Fitting a minibinder to the Nocardia RNA polymerase beta subunit

The surface this minibinder covers on the beta subunit of Nocardia DNA-directed RNA polymerase includes a tyrosine-rich helix, a loop of small residues, and strands bearing histidine and arginine. Every complex described here is a computed model, and the binding outcomes are predictions drawn from those models, with nothing measured.

Target sequence: MNQSPISEPTDTAFGRRDYYRKRFDLPASVEPYANRIIVKVGAIAAITMPEILGKWVLEALVARGTESGPVILHTRTRRWTFLLEPDIAFEDYELYAEMYRRSVTIAPVGASVALPAPTDPEDGYRTWKVLPPSMFRPSAALLVEIIRDCARQHRGGNE

Starting binder sequence: MIKKGETYNQYVKRLVAEVKASKPKSEYKKMAEKLQKKIKKDYKKAGFEEFIVIPPMVLYVLLLN

Folding the sequences together gives this model.
């Protein structure tokens, strides 16, 4: 509770950016014109998937005793983005295509990943599905393996 | 054009299928570049909340497979 009683500074994009950087070790920045809060892929990895698959991945992480790390919910499309340690080969196009065929998108190096921000178009536009009070992020390589396992166990896990 | 209720992944899959149906493999690299630009533009216009741009080489791999 120590971090929560300090309370998140949710009134401004810059305040929330600082909160993300200090509390969660997310290398966030504020875009100059759009005022979105972003993290650049390379410093972290980001993998986006349909909600049903996200739930299965979360369950699998729990079963392994592993925290999920931060997970963003994209409310219009009901897709989840896991923020991860960048331990995958970002030039492995066959891996990207494999995941894409499973309705999973691996964000490429240099992509901007938007975080929930007070400057979002509406409340709930982008929310934290999971935001543990921790700086931990799981391995992107591990998530890829879990996704492969989920596809084998849960036929029809496509969007 | 993205169809009503169609997800980003479904749209990309449909576009890839259209290219495979109408173009020889020799044109796939050129088409992947064109598709990437089209998808990026259409995605922004559609207002999808996730903002992830598929690399052209991934589109090329999808076309080959």

At the start, the binder's first and third helices lie against the target helix running from Tyr93 to Arg101, while a binder loop reaches the target's His74, Thr105 and Pro108. Each mutant is made from the best design so far, called the reference, and compared with it. Mutations carry forward only when a mutant becomes the reference.

What does F51E do in the binder's loop? Predicted binding is essentially unchanged, so the starting design remains the reference. Phe51 only grazes the target's Ser112, whereas glutamate forms a salt bridge with target Arg36. An exposed charge pair may gain little over leaving both partners in water.

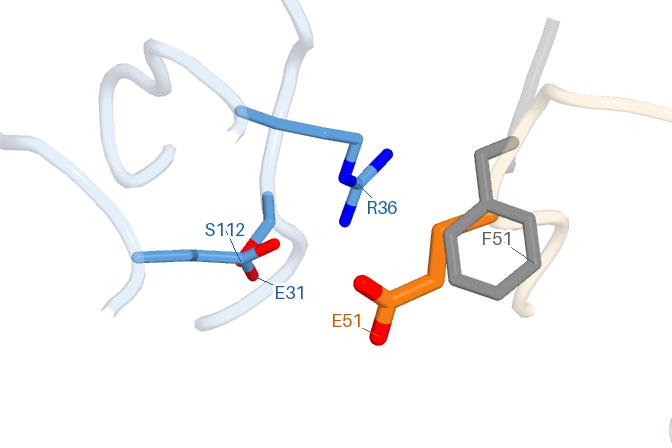
F51E near target Glu31, Arg36 and Ser112, with the old side chain gray, the new one orange and target residues blue. The close-ups each come from a single predicted structure, whose polar contacts are dashed; some don't hold up in repeat predictions, and the text doesn't count them.

What if F51E comes with K13M and E50D? Predicted binding is greatly improved, and this mutant becomes the reference. In the first helix, Lys13 hydrogen bonds to the backbone of target Arg101, while Met13 rests on target Tyr100 instead. In the loop, Glu50 has no lasting partner, but the shorter Asp50 hydrogen bonds to the target's His74, touches its Tyr125 and pairs with its Arg126. Glu51 now pairs with target Arg79. Since F51E alone changes little, the gain probably involves one or both of its companions.

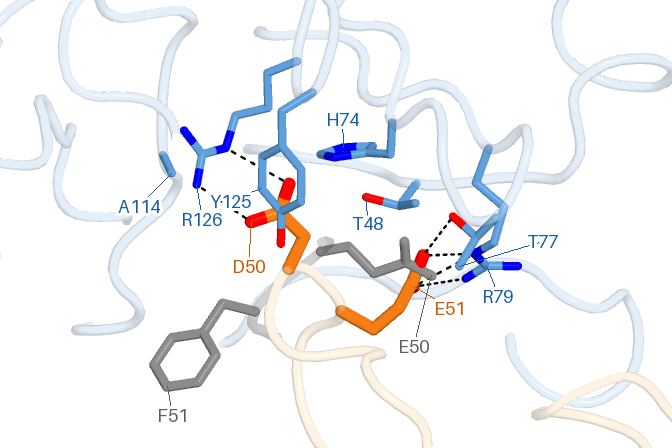
F51E and E50D among target His74, Arg79, Tyr125 and Arg126.

How do A46L, I54L and L62P fare together? The combination is expected to hurt. Position 46 makes no stable contact either way, and position 54 stays on target Tyr100. Leu62, however, covers the target's Ala97, Tyr100 and Arg101, and proline gives all of that up. Proline also tends to disrupt helices, making this third-helix mutation the likeliest cause.

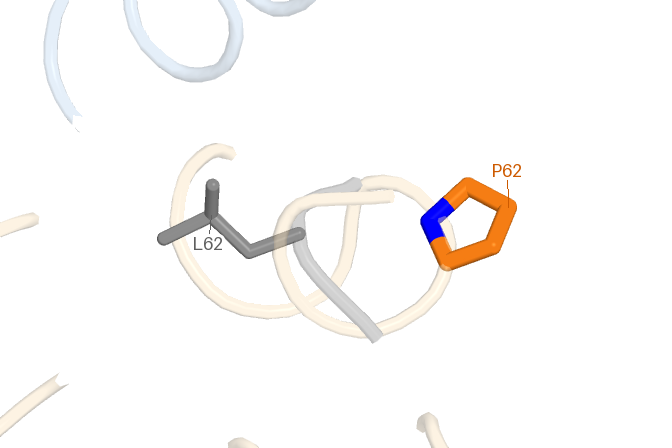
L62P, with the old binder laid onto the new pose and no target residue close enough to draw.

Does F48Y make a difference in the loop? It is predicted to be tolerated, without a gain. Either ring lies against target Thr77, and the added hydroxyl finds no new partner.

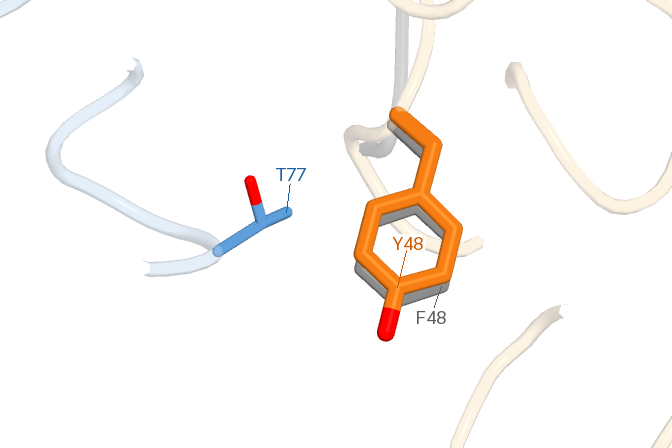
F48Y beside target Thr77.

What about I54L by itself? This mutation is computed to be favorable and joins the reference, which suggests it was not the problem in the earlier triple mutant. Both isomers reach from the loop to target Tyr100, so the contacts do not explain the gain. Leucine branches farther from the backbone and may fit the ring more comfortably.

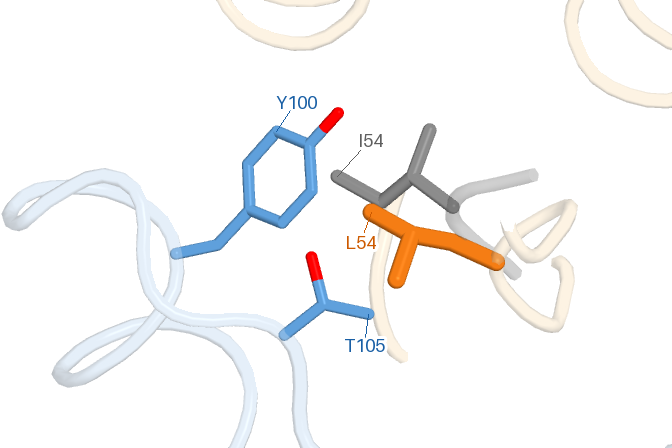
I54L next to target Tyr100 and Thr105.

What follows from combining N9L, D50Y and I52Y? Predicted binding is sharply reduced. In the first helix, Leu9 stays against target Tyr100 and Ser103 but lacks asparagine's hydrogen bond to the Tyr100 backbone. Tyr50 gives up the hydrogen bond to target His74 and the salt bridge to target Arg126, while Tyr52 trades the target's Thr105 for Ala111 and Val113. The lost polar bonds are a plausible cause, though no single mutation can be blamed.

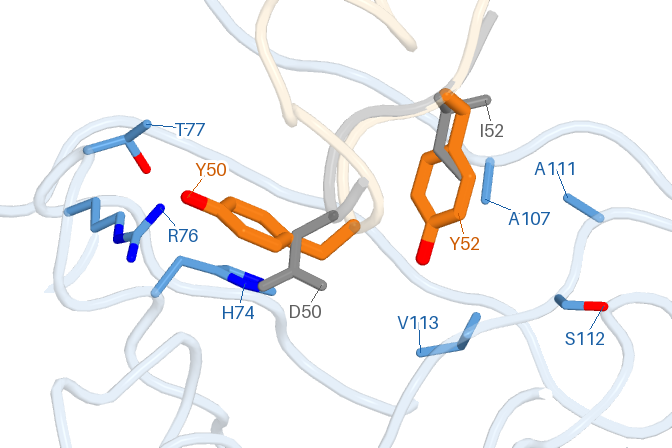
I52Y and D50Y with target His74, Thr77, Ala107, Ala111 and Val113.

How does the charge reversal E51K play out? It leaves predicted binding about the same. Glu51's salt bridge to target Arg79 disappears, lysine finds no regular partner, and the neighboring binder residues lose hydrogen bonds to target Tyr125 and His74. The bridge therefore seems dispensable.

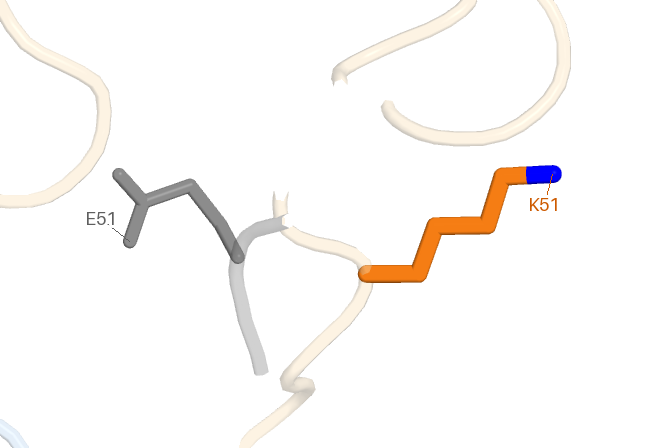
E51K, with the old binder overlaid on the new pose and no target residue near enough to show.

And removing the neighboring charge with D50N? This is predicted to be tolerated, and the reference stays. Asparagine replaces the salt bridge to target Arg126 and the hydrogen bond to target His74 with hydrogen bonds to the target's Tyr125 and Arg126. A compact polar group may matter more here than charge.

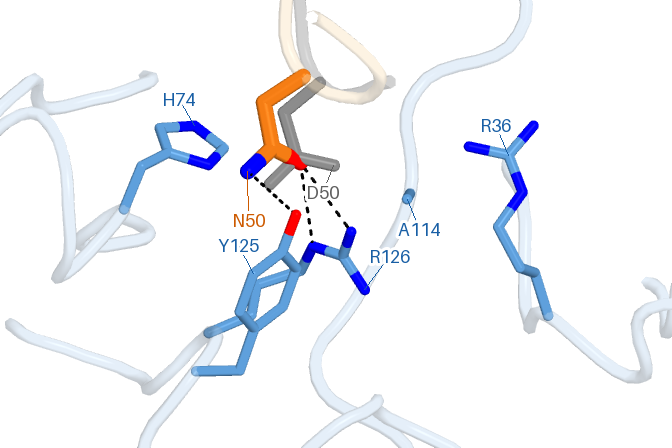
D50N amid target His74, Tyr125 and Arg126.

What happens with the aromatic set V12F, D50W and V61W? It is predicted to be severely damaging. Phe12 only brushes target Tyr100, where valine sits snugly, and Trp50 abandons target His74 and Arg126. Trp61 keeps valine's partners on the target helix. The whole binder shifts, suggesting that the added bulk does not fit somewhere, although the three effects cannot be separated.

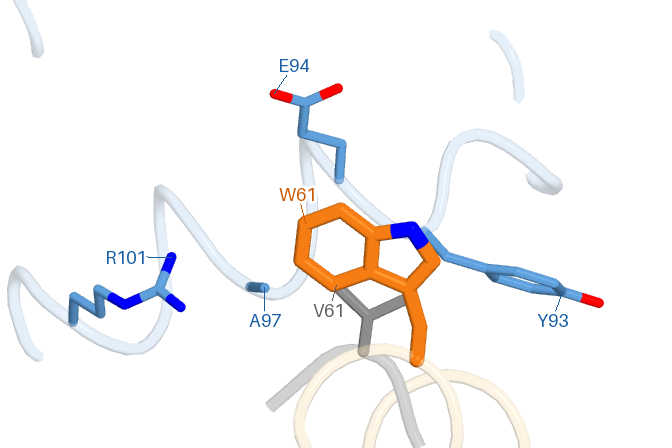
V61W against target Tyr93, Glu94, Ala97 and Arg101.

Where do V12L, E51Q and N65Y lead? Together they are computed to be unfavorable. Leu12 still meets target Tyr100, but Gln51 loses the salt bridge to target Arg79, and Tyr65, at the binder's end, loses asparagine's hydrogen bond to target Glu94. Because even lysine is tolerated at position 51, suspicion falls more on the other two mutations.

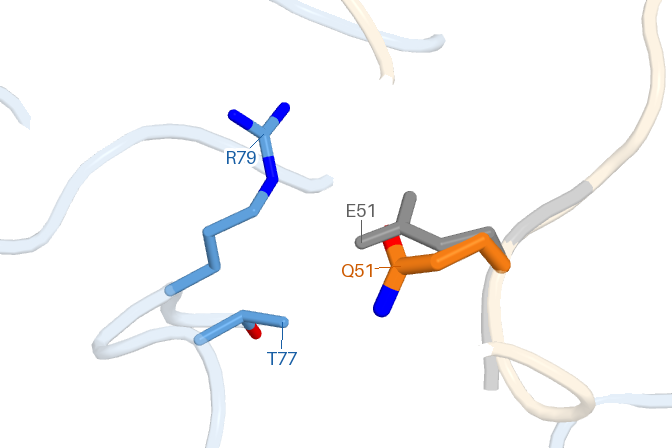
E51Q near target Thr77 and Arg79.

What is the effect of shortening a loop side chain with L54V? Predicted binding is greatly reduced. Valine still touches target Tyr100, while the binder's Val58 loses target Tyr93. Like isoleucine, valine branches right beside the backbone, and it is smaller too, so leucine's shape and reach may be what seats this region.

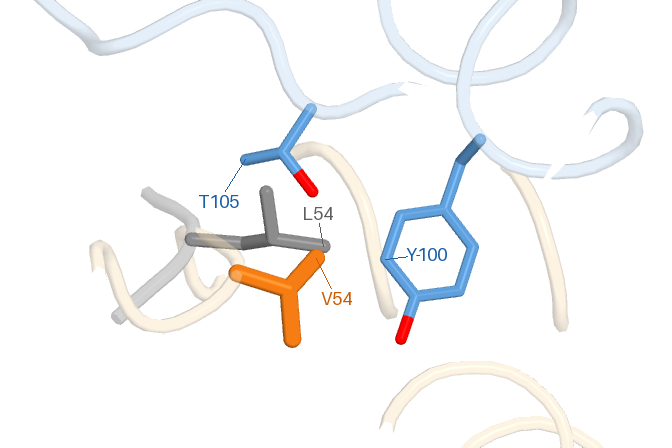
L54V beside target Tyr100 and Thr105.

How does the first helix respond to N9H? The mutation is predicted to be advantageous and enters the reference. Histidine preserves asparagine's hydrogen bond to the backbone of target Tyr100, along with its contacts to that residue and target Ser103. The binder's Leu62 also gains contact with that tyrosine. A flat polar ring may offer more packing surface without sacrificing the bond.

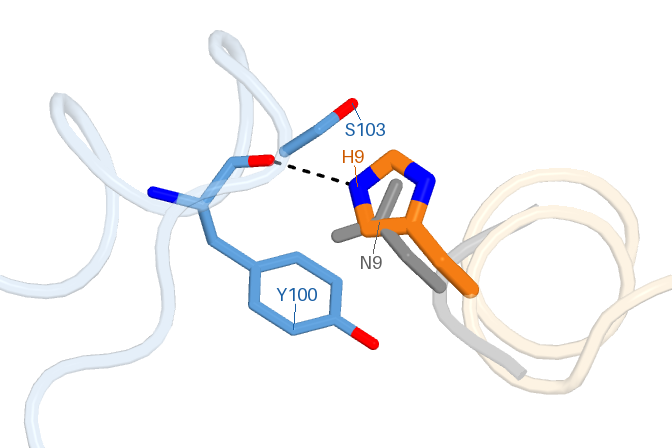
N9H with target Tyr100 and Ser103.

What do E51Q, L54I and N65E do as a group? They are expected to hurt considerably. Gln51 holds target Arg79 by a hydrogen bond in place of a salt bridge. Glu65 pairs with target Arg101, which asparagine hardly reaches, but also approaches the like-charged target Glu94. Ile54 stays on target Tyr100 yet undoes an earlier gain, and that reversal and the repulsion may both contribute.

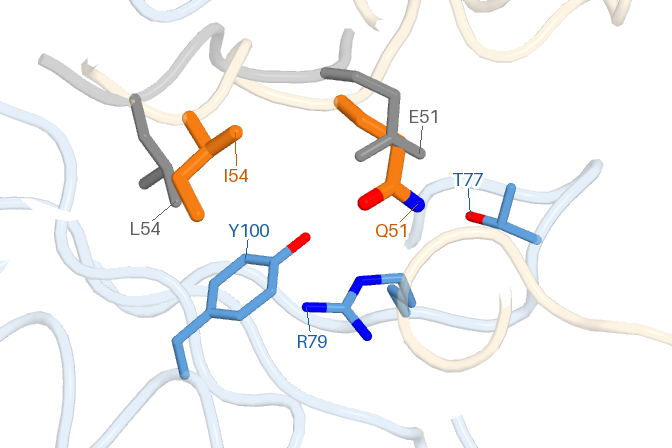
E51Q and L54I near target Thr77, Arg79 and Tyr100.

What does L62Y do to the third helix? The result is computed to be strongly unfavorable. Tyrosine retains the target's Ala97 and Tyr100 but loses leucine's packing and backbone hydrogen bond with target Arg101. Elsewhere, binder Val58 leaves target Ala97 and binder Ile52 leaves target Thr105, as though the rigid ring were too large for the space.

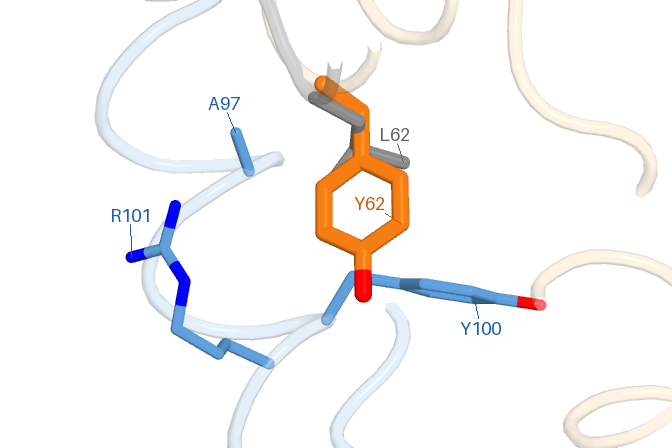
L62Y against target Ala97, Tyr100 and Arg101.

How about V61I, one residue earlier? Predicted binding is effectively unchanged, and valine stays. Both side chains lie against the target's Tyr93, Glu94 and Ala97, so there appears to be room for an extra carbon but little reward for it.

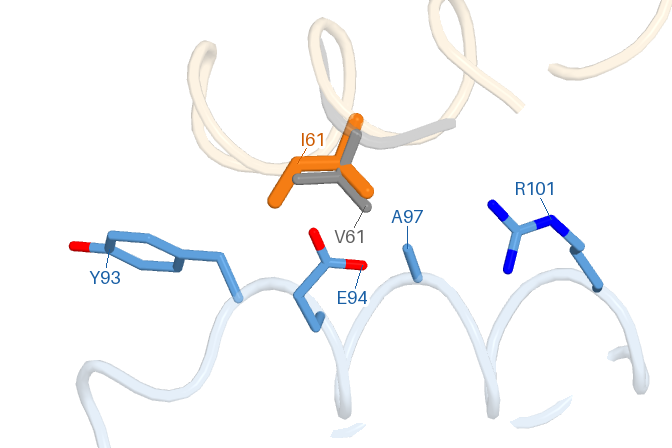
V61I alongside target Tyr93, Glu94, Ala97 and Arg101.

What does V12L do alone? It is expected to hurt. Either residue contacts target Tyr100, but with leucine the binder's Leu62 loses that ring, and its Asp50 leaves target His74 and picks up target Arg36. A larger residue here may nudge the interface out of place, which would also fit the earlier mutants containing Leu12 or Phe12.

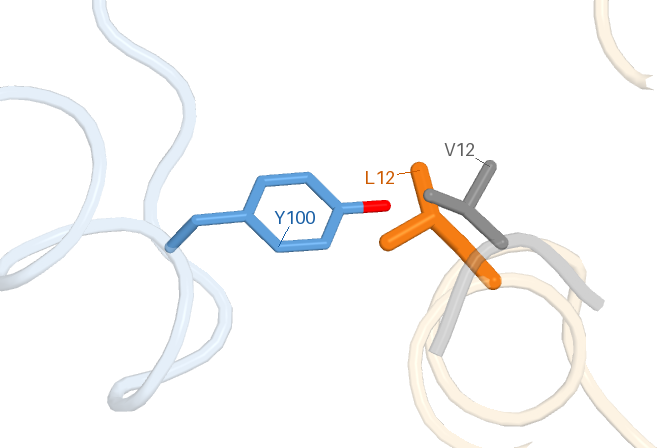
V12L next to target Tyr100.

What comes of V58A in the third helix? Predicted binding is reduced. Valine spans the target's Tyr93, Tyr96 and Ala97, while alanine reaches only Tyr96. The binder's Leu54 and Pro55 make new contacts in this area, but apparently do not make up for the missing hydrophobic surface.

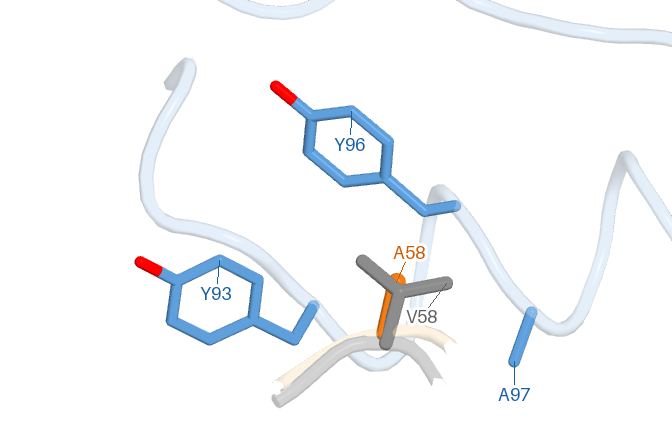
V58A facing target Tyr93, Tyr96 and Ala97.

How do the loop mutations K4D, E49K and I52F add up? The set is predicted to be tolerated, with no advantage over the reference. Position 4 has no persistent target contact in either form. Lys49 touches target Tyr125 without glutamate's hydrogen bond, while Phe52 keeps the target's Thr105 and Pro108 and adds Ala107, Ala111 and Val113. These effects may be small or may cancel.

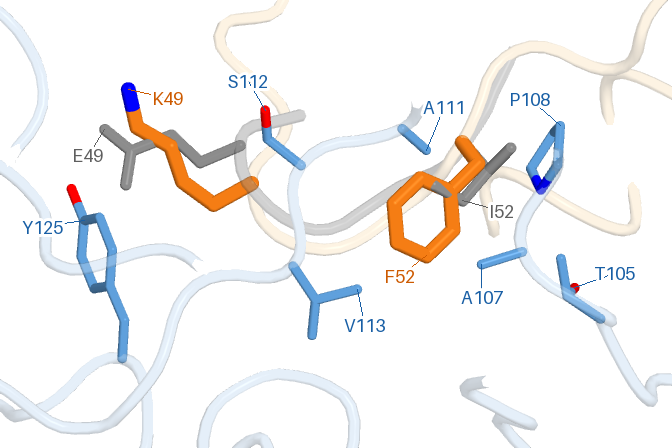
I52F and E49K with target Thr105, Ala107, Pro108, Ala111, Val113 and Tyr125.

What about Y8R with L54I and V58L? This combination is predicted to be damaging. Position 8, in the first helix, only skims the target with either side chain. Ile54 largely slips off target Tyr100, and Leu58 loses valine's contact with target Tyr93. Binder Asp50 also parts from target His74. The return to isoleucine is a reasonable suspect, but the others may share the cost.

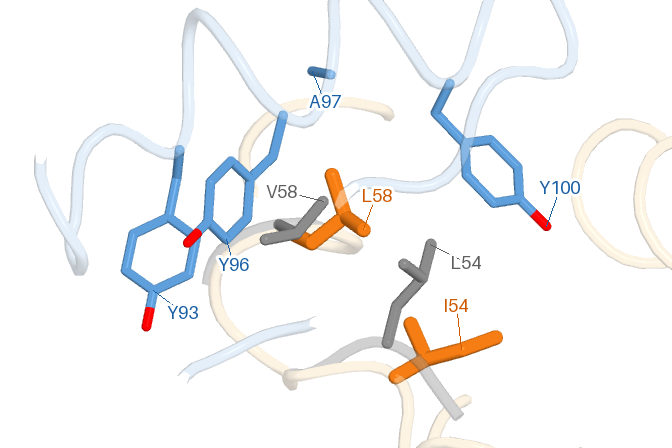
V58L and L54I beside target Tyr93, Tyr96, Ala97 and Tyr100.

The best design overall carries N9H, K13M, E50D, F51E and I54L. Its predicted binding is greatly improved over the start, and its interface is modeled with confidence.

Final binder sequence: MIKKGETYHQYVMRLVAEVKASKPKSEYKKMAEKLQKKIKKDYKKAGFEDEIVLPPMVLYVLLLN

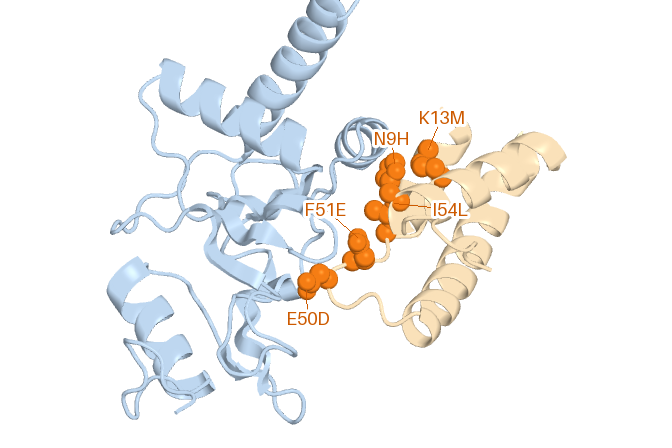
The whole final complex, with the target pale blue, the binder pale orange and side chains that differ from the start as orange spheres.

The predictions favor a binder that closely surrounds the target's Tyr100 and follows its helix with moderately sized hydrophobic side chains. On the binder, that means valine at 12 and 58, leucine at 54 and 62, and valine or isoleucine at 61. Position 9 does best with histidine, which both packs and hydrogen bonds to the target backbone. Met13 joins this cluster, although its own contribution is never isolated.

Facing the target's His74 and Arg126, the models favor a short polar residue at binder position 50, either aspartate or asparagine. Binder positions 48 and 51 look more forgiving, as perhaps do 49 and 52. The choices to avoid are valine or isoleucine at 54, a larger residue at 12, alanine at 58 and tyrosine at 62. Proline at 62 and large aromatics at 50 also look risky, though they appear only alongside other mutations.